Engineer: How does a small protein grip a surface where greasy side chains lie among charged ones? The target is a DUF1440 domain-containing protein from Azospirillum, and the design is a 63-residue minibinder.

The target sequence: MNHPVAGAIAGLAGTVAMTAAMRAMFRALPEKDRYPLPPRLITDRVVGPTGLMDALDEPERRDLTLALHYGYGAAAGALYPAVAQRVGGPAAVTGIGYGLAVWGASYLGWIPAMRILTPATRHPRARNSLMLAAHVVWGGVTGVTAAYLMSGKARADLAQM

The starting binder: DDKDTIVLLLLLINTVKLIPALDDNDKDEDGDEETREKLVKQISTNVSAIVEILKSDDFNDFL

Co-folded model of the target and the binder:
């Protein structure tokens, strides 16, 4: 399997796991912190000025948010194999490190630089902990999945089934 | 809700295993069309079930 394709699939798998983790942790947030998570807030602020959101009902706005959330996960995942090959190390550890780097480049980098959200240093601690834990989940799943898809082990596992 | 998460993760694990099997079958000189059809059908079924859970109102209360 082509490395960017394997990485994109791994990033999608990571995003599924991340989304489940975000849902579970969101329900554990203090009531004062329980408002839409950054994927929705980012979508609203990036797409809102175009006027496109005016034509969408609430379910369609949620679908758009999910499409962008998974698109971002797939894009970051597609880049992961090139980074992992240069860094080396165990897939889970390299994946988690990459997930945290993506979090930092996003929430301390381009998102506040473009004035979409304030820097994560100004976000409530519980919400930051949620997003950091979510990116650890994403990175770990992406790393392990990408290594699996690019190895010969997948064919061996299926042969034993 | 806890059941949906468990189902989602099981579907994800199975789908991750099926995708490279489909890729290997397509690249194998001895690749089998019946096997290909079974894999495509199972992957499509799994992906549809995943998408249904992910788009549900209950699963998206954080958006």
């Amino acid at each position: 399997m082509n490395h960017p394709v394997a990485g994109a699939i791994a990033g999608l798998a990571g995003t599924v796991a991340m989304t489940a983790a975000m849902r579970a942790m969101f329900r554990a947030l203090p009531e004062k912190d329980r408002y839409p998570l950054p994927p929705r807030l980012i979508t609203d602020r990036v797409v809102g000025p175009t006027g496109l959101m005016d034509a969408l009902d609430e379910p369609e706005r949620r679908d758009l948010t999910l499409a962008l959330h998974y698109g971002y996960g797939a894009a970051a995942g597609a880049l992961y194999p090139a980074v992992a090959q240069r860094v080396g190390g165990p897939a889970a550890v390299t994946g988690i490190g990459y997930g945290l780097a993506v979090w930092g480049a996003s929430y301390l980098g381009w998102i506040p630089a473009m004035r979409i959200l304030t820097p994560a240093t100004r976000h409530p601690r519980a919400r930051n902990s949620l997003m950091l834990a979510a990116h650890v989940v994403w990175g770990g799943v992406t790393g392990v999945t990408a290594a699996y898809l690019m190895s010969g082990k997948a064919r061996a596992d299926l042969a034993q089934m | 809700d806890d059941k949906d998460t468990i189902v989602l993760l099981l579907l994800l694990i199975n789908t991750v295993k099926l995708i490279p099997a489909l890729d290997d079958n397509d690249k194998d000189e001895d690749g089998d069309e019946e096997t290909r059809e079974k894999l495509v059908k199972q992957i499509s079924t799994n992906v549809s079930a995943i998408v249904e859970i992910l788009k549900s109102d209950d699963f998206n209360d954080f958006l």

Analyst: It has to bury nonpolar surface without stranding charges away from water. All structures and mutation effects here are computed predictions, not measurements.

Engineer: The first trial changes binder aspartate 24 to tyrosine in the first helix, with phenylalanine 59 to tyrosine and aspartate 61 to phenylalanine in the tail loop. What happens?

Analyst: Originally, position 24 touches target Arg155, 59 touches Thr19, Ala20 and Arg23, and 61 pairs with Arg27. The modelled interface improves, making this the current lead. Binder Tyr24 meets target Leu158, Tyr59 keeps target Ala20 and Arg23, and Phe61 trades a salt bridge for packing against target Arg23 and Phe26. Extra nonpolar burial may explain the gain.

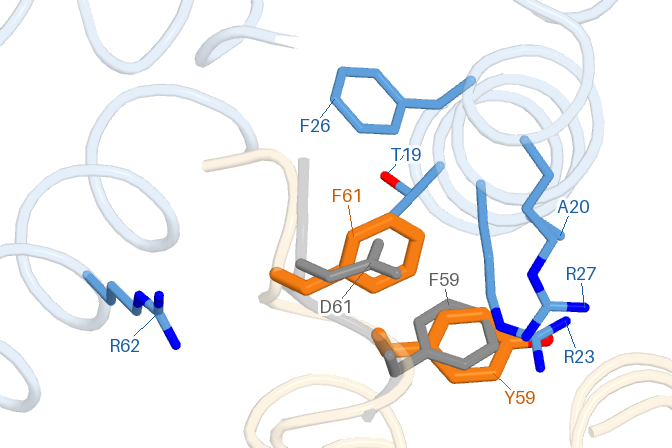
Phenylalanine 59 to tyrosine and aspartate 61 to phenylalanine, old side chains gray and new orange, with target Arg23, Phe26 and Arg27 in blue. These views use one predicted model apiece and draw its polar contacts as dashes; the description keeps to bonds found in a majority of the models.

Engineer: What about asparagine 60 to serine and leucine 63 to phenylalanine, both in the tail?

Analyst: The asparagine rests against target Arg62, the leucine against Pro39 and Thr65. Predicted binding is stronger, so both mutations join the current lead. Binder Ser60 makes a backbone hydrogen bond with target Arg62, while Phe63 additionally reaches target Met22, Leu37, Leu66 and His69. The ring probably fills this largely nonpolar pocket better, though its effect isn't isolated.

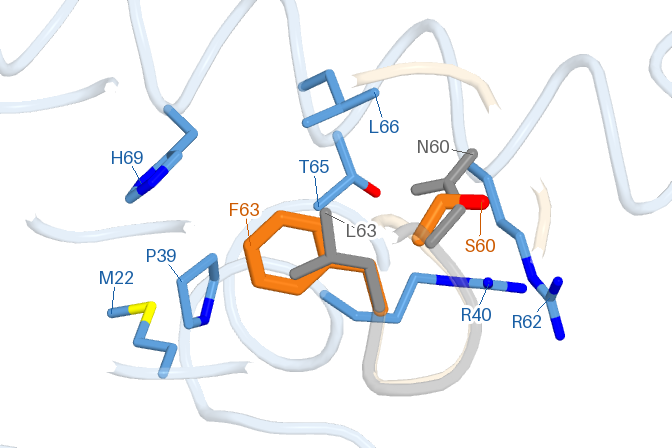
Leucine 63 to phenylalanine and asparagine 60 to serine, with target Met22, Pro39, Arg62 and His69.

Engineer: And lysine 55 to arginine in the second helix, with tyrosine 59 to phenylalanine and phenylalanine 61 to glutamate?

Analyst: The lysine pairs with target Asp63, the tyrosine touches Ala20 and Arg23, and the phenylalanine touches Phe26. The variant scores about level with the current lead, which stays. Positions 55 and 59 keep their partners, and binder Glu61 pairs with target Arg27, perhaps offsetting the lost ring contact.

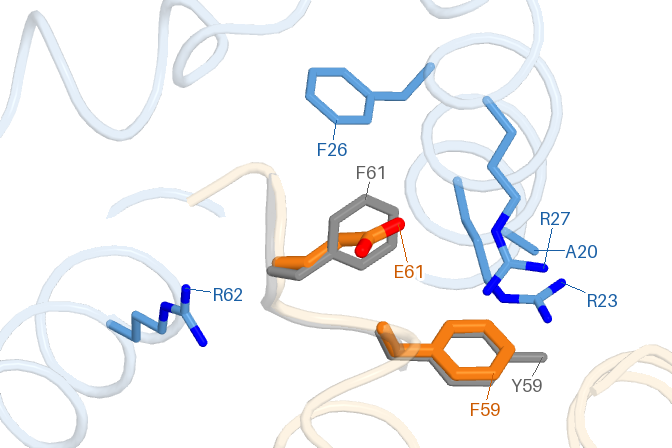
Tyrosine 59 to phenylalanine and phenylalanine 61 to glutamate, with target Arg23, Phe26 and Arg27.

Engineer: How do leucine 12 to proline, lysine 17 to arginine and serine 60 to tyrosine fare?

Analyst: The leucine covers target Ala13 and Val16, the lysine grazes Tyr148 and Asp157, and the serine bonds with Arg62. Predicted binding is far weaker. Binder Arg17 and Tyr60 gain polar contacts with target Asp157 and Asp63, but Pro12 loses target Ala13. Lacking an amide hydrogen, proline probably disrupts the first helix.

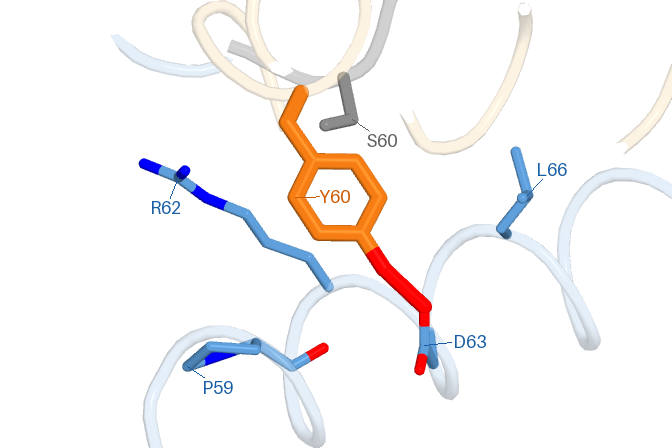
Serine 60 to tyrosine, with target Arg62 and Asp63.

Engineer: Within the first helix, what about threonine 5 to leucine, leucine 8 to alanine and alanine 21 to lysine?

Analyst: The threonine hydrogen-bonds to target Arg23, the leucine sits on Val16, and the alanine brushes Leu158. The modelled interface deteriorates sharply. The binder shifts, setting its Leu5 against target Thr19 and Ala20 and losing salt bridges to Arg62 and Asp63. The original hydrogen bond and leucine may keep the helix positioned.

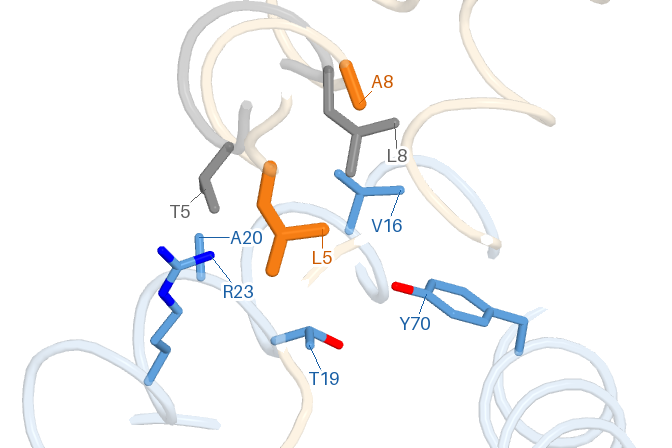
Threonine 5 to leucine and leucine 8 to alanine near target Val16 and Arg23, with the old binder overlaid on the new pose.

Engineer: What follows from leucine 18 to proline, leucine 54 to threonine and phenylalanine 63 to tyrosine?

Analyst: Binder Leu18 has no consistent partner, Leu54 touches target Thr19 and Tyr70, and binder Phe63 occupies its pocket. This set is expected to reduce affinity greatly. The threonine hardly reaches its neighbours, and the tyrosine loses target Met22, Leu37, Pro39 and His69. Burying a hydroxyl may be costly, as may another helical proline.

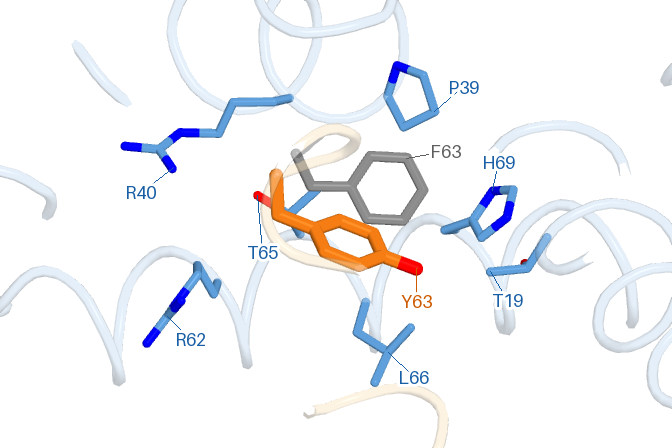
Phenylalanine 63 to tyrosine, with target Pro39, Thr65, Leu66 and His69.

Engineer: And aspartate 2 to tyrosine, aspartate 23 to asparagine and phenylalanine 63 to tryptophan?

Analyst: The aspartates engage target Arg23 and Met1 respectively, and the phenylalanine is in the pocket. The result scores below the current lead. Tryptophan keeps most pocket contacts, but the salt bridge to target Arg23 and the hydrogen bond to Met1 disappear. Those polar losses could matter as much as ring size.

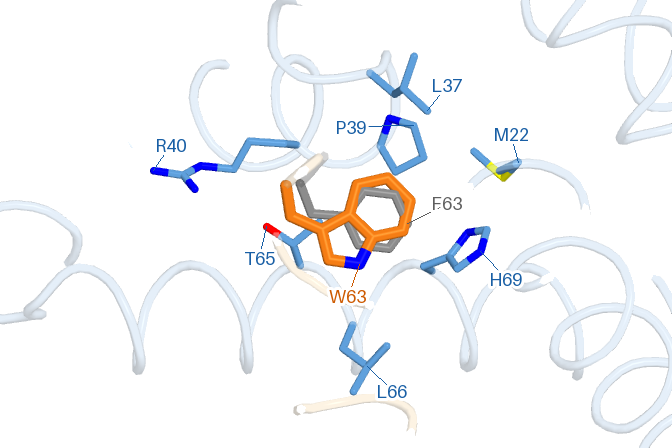
Phenylalanine 63 to tryptophan, with target Met22, Leu37, Pro39 and His69.

Engineer: Suppose aspartate 2 to tyrosine comes with proline 20 to valine and leucine 54 to tyrosine?

Analyst: The aspartate pairs with target Arg23, the proline touches Leu149 and Ala154, and the leucine touches Thr19 and Tyr70. Predicted binding is much weaker, and the binder cannot be placed reliably. Crowding at position 54 is conceivable, but there are no dependable contacts to explain the result.

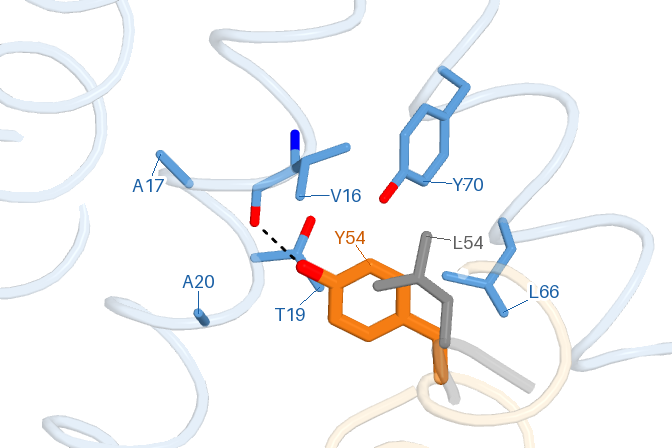
Leucine 54 to tyrosine, with target Thr19, Leu66 and Tyr70.

Engineer: What do lysine 17 to alanine and aspartate 58 to lysine do?

Analyst: The lysine only skims target Tyr148 and Asp157, whereas the aspartate bridges Arg23 and Arg27. The pair is expected to hurt badly. Binder Lys58 keeps a backbone hydrogen bond but loses both salt bridges. Placing a positive charge beside two arginines is the likelier cause.

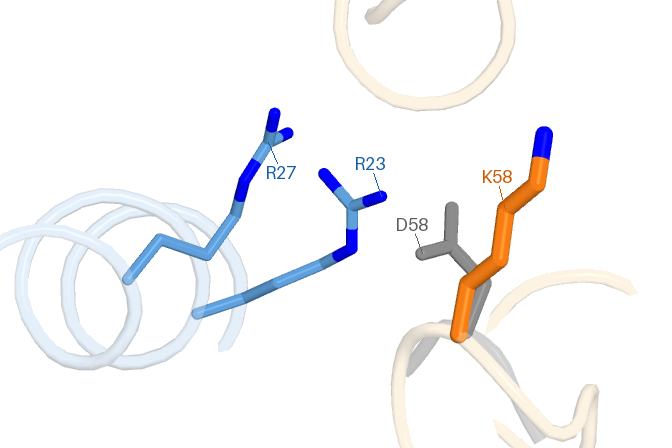
Aspartate 58 to lysine, with target Arg23 and Arg27.

Engineer: And lysine 55 to glycine, aspartate 57 to histidine and aspartate 58 to serine?

Analyst: These form salt bridges with target Asp63, Arg62, and the Arg23 and Arg27 pair, respectively. The variant scores far below the current lead, and no trustworthy arrangement emerges. Removing these complementary charges plausibly unmoors the tail, and glycine may loosen the second helix.

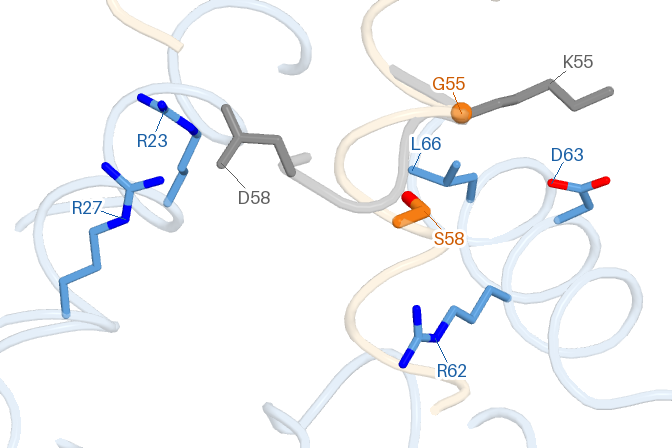
Aspartate 58 to serine and lysine 55 to glycine, overlaid on the earlier pose, with target Arg23, Arg27 and Asp63.

Engineer: How about aspartate 2 to arginine, leucine 54 to isoleucine and phenylalanine 61 to leucine?

Analyst: The aspartate meets target Arg23, the leucine Thr19 and Tyr70, and the phenylalanine Phe26. The modelled interface deteriorates. Arginine forfeits the salt bridge, isoleucine keeps only target Tyr70, and the new leucine leaves Phe26. Both charge and shape probably contribute.

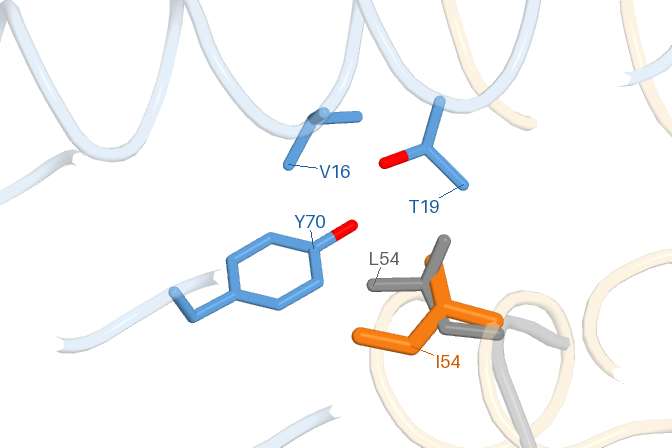
Leucine 54 to isoleucine, with target Val16, Thr19 and Tyr70.

Engineer: What comes of proline 20 to tryptophan and phenylalanine 63 to histidine?

Analyst: The proline lies against target Leu149 and Ala154, and the phenylalanine in the pocket by Met22. These mutations are expected to reduce affinity severely. The binder's placement becomes uncertain, so I can only suggest that tryptophan is too bulky or histidine too polar.

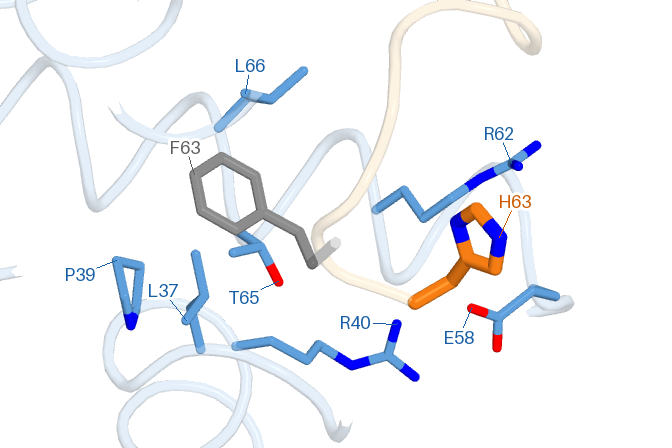
Phenylalanine 63 to histidine, with target Leu37, Pro39, Thr65 and Leu66.

Engineer: And tyrosine 24 to methionine with tyrosine 59 to alanine?

Analyst: The first ring touches target Leu158, the second Ala20 and Arg23. Predicted binding is far weaker. Methionine preserves its contact, but alanine finds no stable partner, and binder Thr5 and Leu54 lose target Arg23 and Tyr70. The ring at 59 seems to brace the surrounding interface.

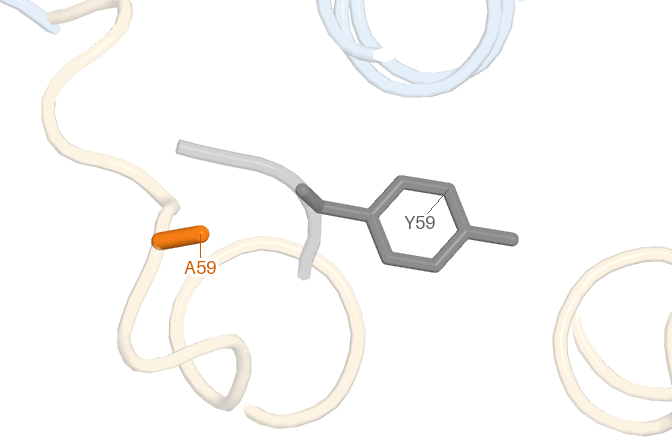
Tyrosine 59 to alanine, with the old binder overlaid on the new pose and no target residue near enough to draw.

Engineer: What about aspartate 57 to serine and tyrosine 59 to serine?

Analyst: The aspartate pairs with target Arg62, and the tyrosine lies over Ala20 and Arg23. This scores far below the current lead. The salt bridge goes, binder Ser59 makes no lasting contact, and Thr5 again loses its hydrogen bond. That fits a need for bulk at 59, although neither trial changes it alone.

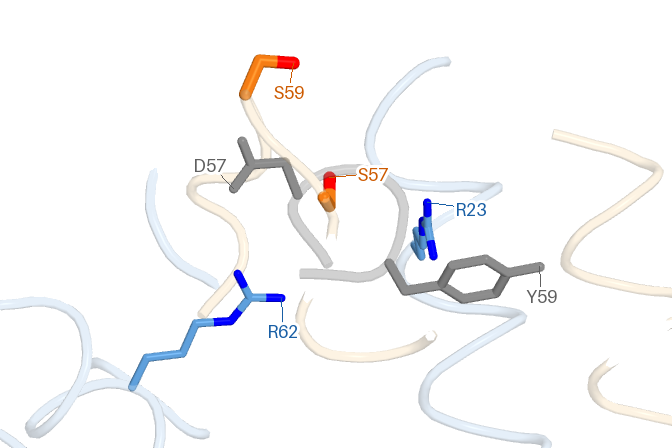
Tyrosine 59 to serine and aspartate 57 to serine near target Arg23 and Arg62, with the old binder overlaid on the new pose.

Engineer: How do leucine 12 to tyrosine, phenylalanine 61 to methionine and phenylalanine 62 to leucine compare?

Analyst: Position 12 touches target Ala13 and Val16, 61 touches Phe26, and 62 nestles among Thr19, Met22, Arg23, Phe26 and Leu37. The modelled interface deteriorates greatly. Binder Tyr12 leaves target Val16 for Val141 and Thr145. Methionine keeps its partner, but binder Leu62 loses target Thr19, and Phe63 loses target Met22. Poorer fit in both regions is plausible, though most contacts survive.

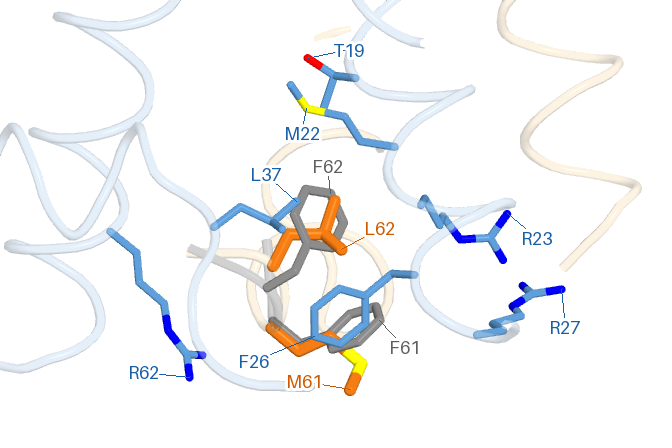
Phenylalanine 62 to leucine and phenylalanine 61 to methionine, with target Thr19, Met22, Phe26 and Leu37.

Engineer: And threonine 5 to arginine with leucine 8 to glutamate?

Analyst: The threonine bonds to target Arg23, and the leucine covers Val16. The combination is expected to hurt considerably. Binder Arg5 now sits near target Arg23, Glu8 lies on target Val16, and the tail loses salt bridges to Arg27 and Arg62. Repulsion and a charge against nonpolar surface are both likely penalties.

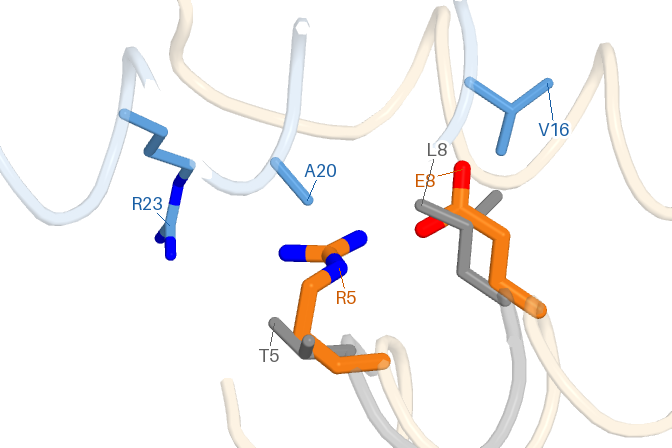
Threonine 5 to arginine and leucine 8 to glutamate, with target Val16, Ala20 and Arg23.

Engineer: What happens with leucine 8 to glutamine and phenylalanine 61 to glutamine?

Analyst: The old residues touch target Val16 and Phe26 respectively. Predicted binding is weaker. Binder Gln8 keeps its contact, Gln61 leaves target Phe26, and binder Asp58 loses target Arg27. Glutamine presumably offers neither good nonpolar packing nor the salt bridge that glutamate makes at 61.

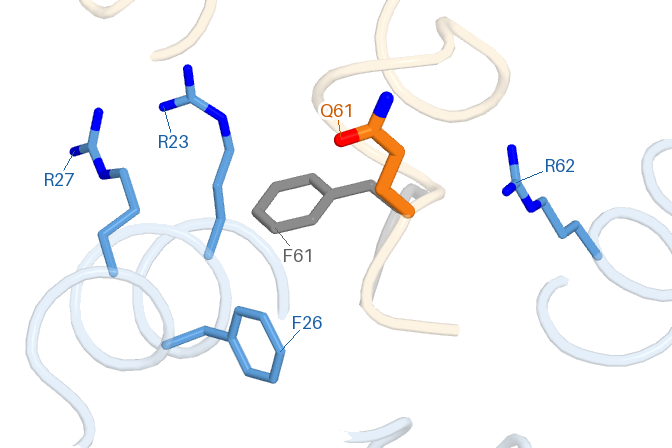
Phenylalanine 61 to glutamine, with target Phe26, Arg27 and Arg62.

Engineer: And proline 20 to alanine with tyrosine 59 to phenylalanine?

Analyst: The proline contacts target Leu149 and Ala154, the tyrosine target Ala20 and Arg23. This pair is expected to enhance affinity and enters the current lead. The new alanine meets target Tyr148, binder Val16 gains target Leu149, and binder Tyr24 gains target Arg155. Binder Phe59 keeps the tyrosine's partners. Alanine may allow a more regular helix, but the mutations aren't separated.

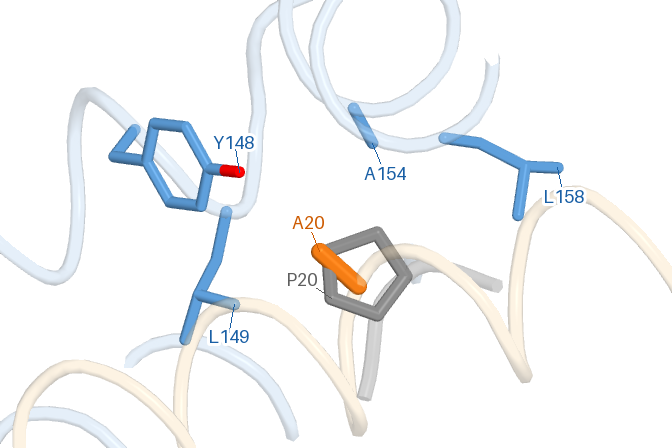
Proline 20 to alanine, with target Tyr148, Leu149 and Ala154.

Engineer: What about lysine 55 to arginine, aspartate 57 to leucine and aspartate 58 to proline?

Analyst: The lysine pairs with target Asp63, and the aspartates with Arg62, Arg23 and Arg27. The variant scores far below the current lead. Binder Arg55 keeps its salt bridge but approaches the like charge of target Arg62. The aspartates' bridges vanish, and binder Phe59 leaves its usual partners. Lost charge complementarity is a likely reason.

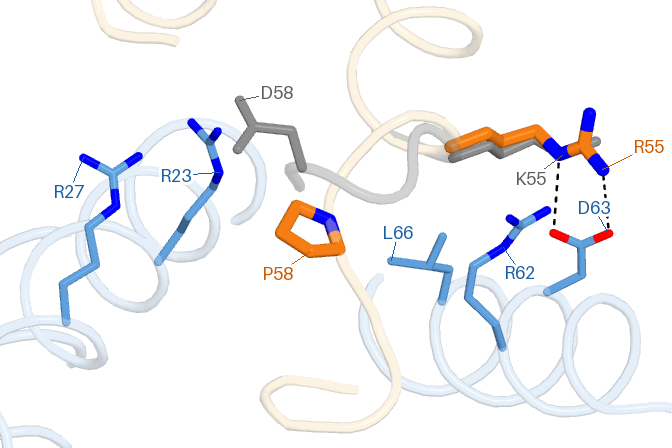
Lysine 55 to arginine and aspartate 58 to proline, with target Arg23, Arg27, Arg62 and Asp63.

Engineer: Which design is best overall?

Analyst: The one carrying Ala20, Tyr24, Ser60, Phe61 and Phe63, with position 59 back at phenylalanine. It scores far above the start, and its interface is predicted with confidence.

Its sequence: DDKDTIVLLLLLINTVKLIAALDYNDKDEDGDEETREKLVKQISTNVSAIVEILKSDDFSFFF

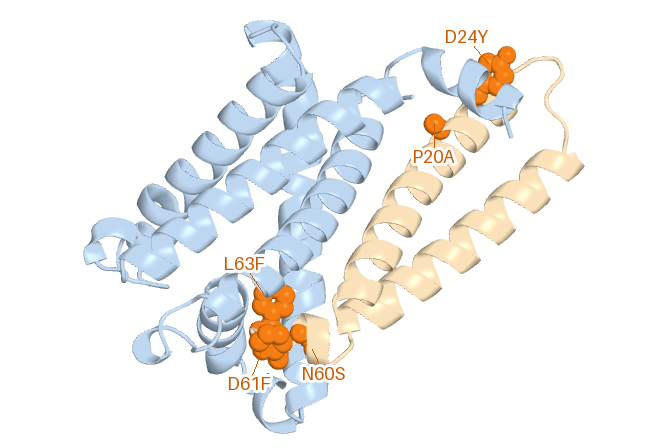
The whole final complex, target pale blue and binder pale orange, with side chains that differ from the start as orange spheres.

Engineer: So what does this target want from a binder?

Analyst: Since mutations come in groups, individual preferences are inferred. The predictions favor an aromatic tail: phenylalanine or tyrosine at 59 over target Ala20 and Arg23, phenylalanine at 62 against Met22 and Phe26, and phenylalanine at 63 in the pocket by Pro39 and His69. Position 61 appears to accept phenylalanine or glutamate.

They also favor matched charges, with binder aspartates at 2, 57 and 58 facing the target's arginines and a positive residue at 55 facing target Asp63. Along the binder's helices, they favor a hydrogen-bonding threonine at 5, leucines at 8, 12 and 54, and Val16, Ala20 and Tyr24 against the target's C-terminal region.

They disfavor helical prolines, positive charges near target Arg23 and Arg27, small residues at binder position 59, and polar replacements at 8 or 63.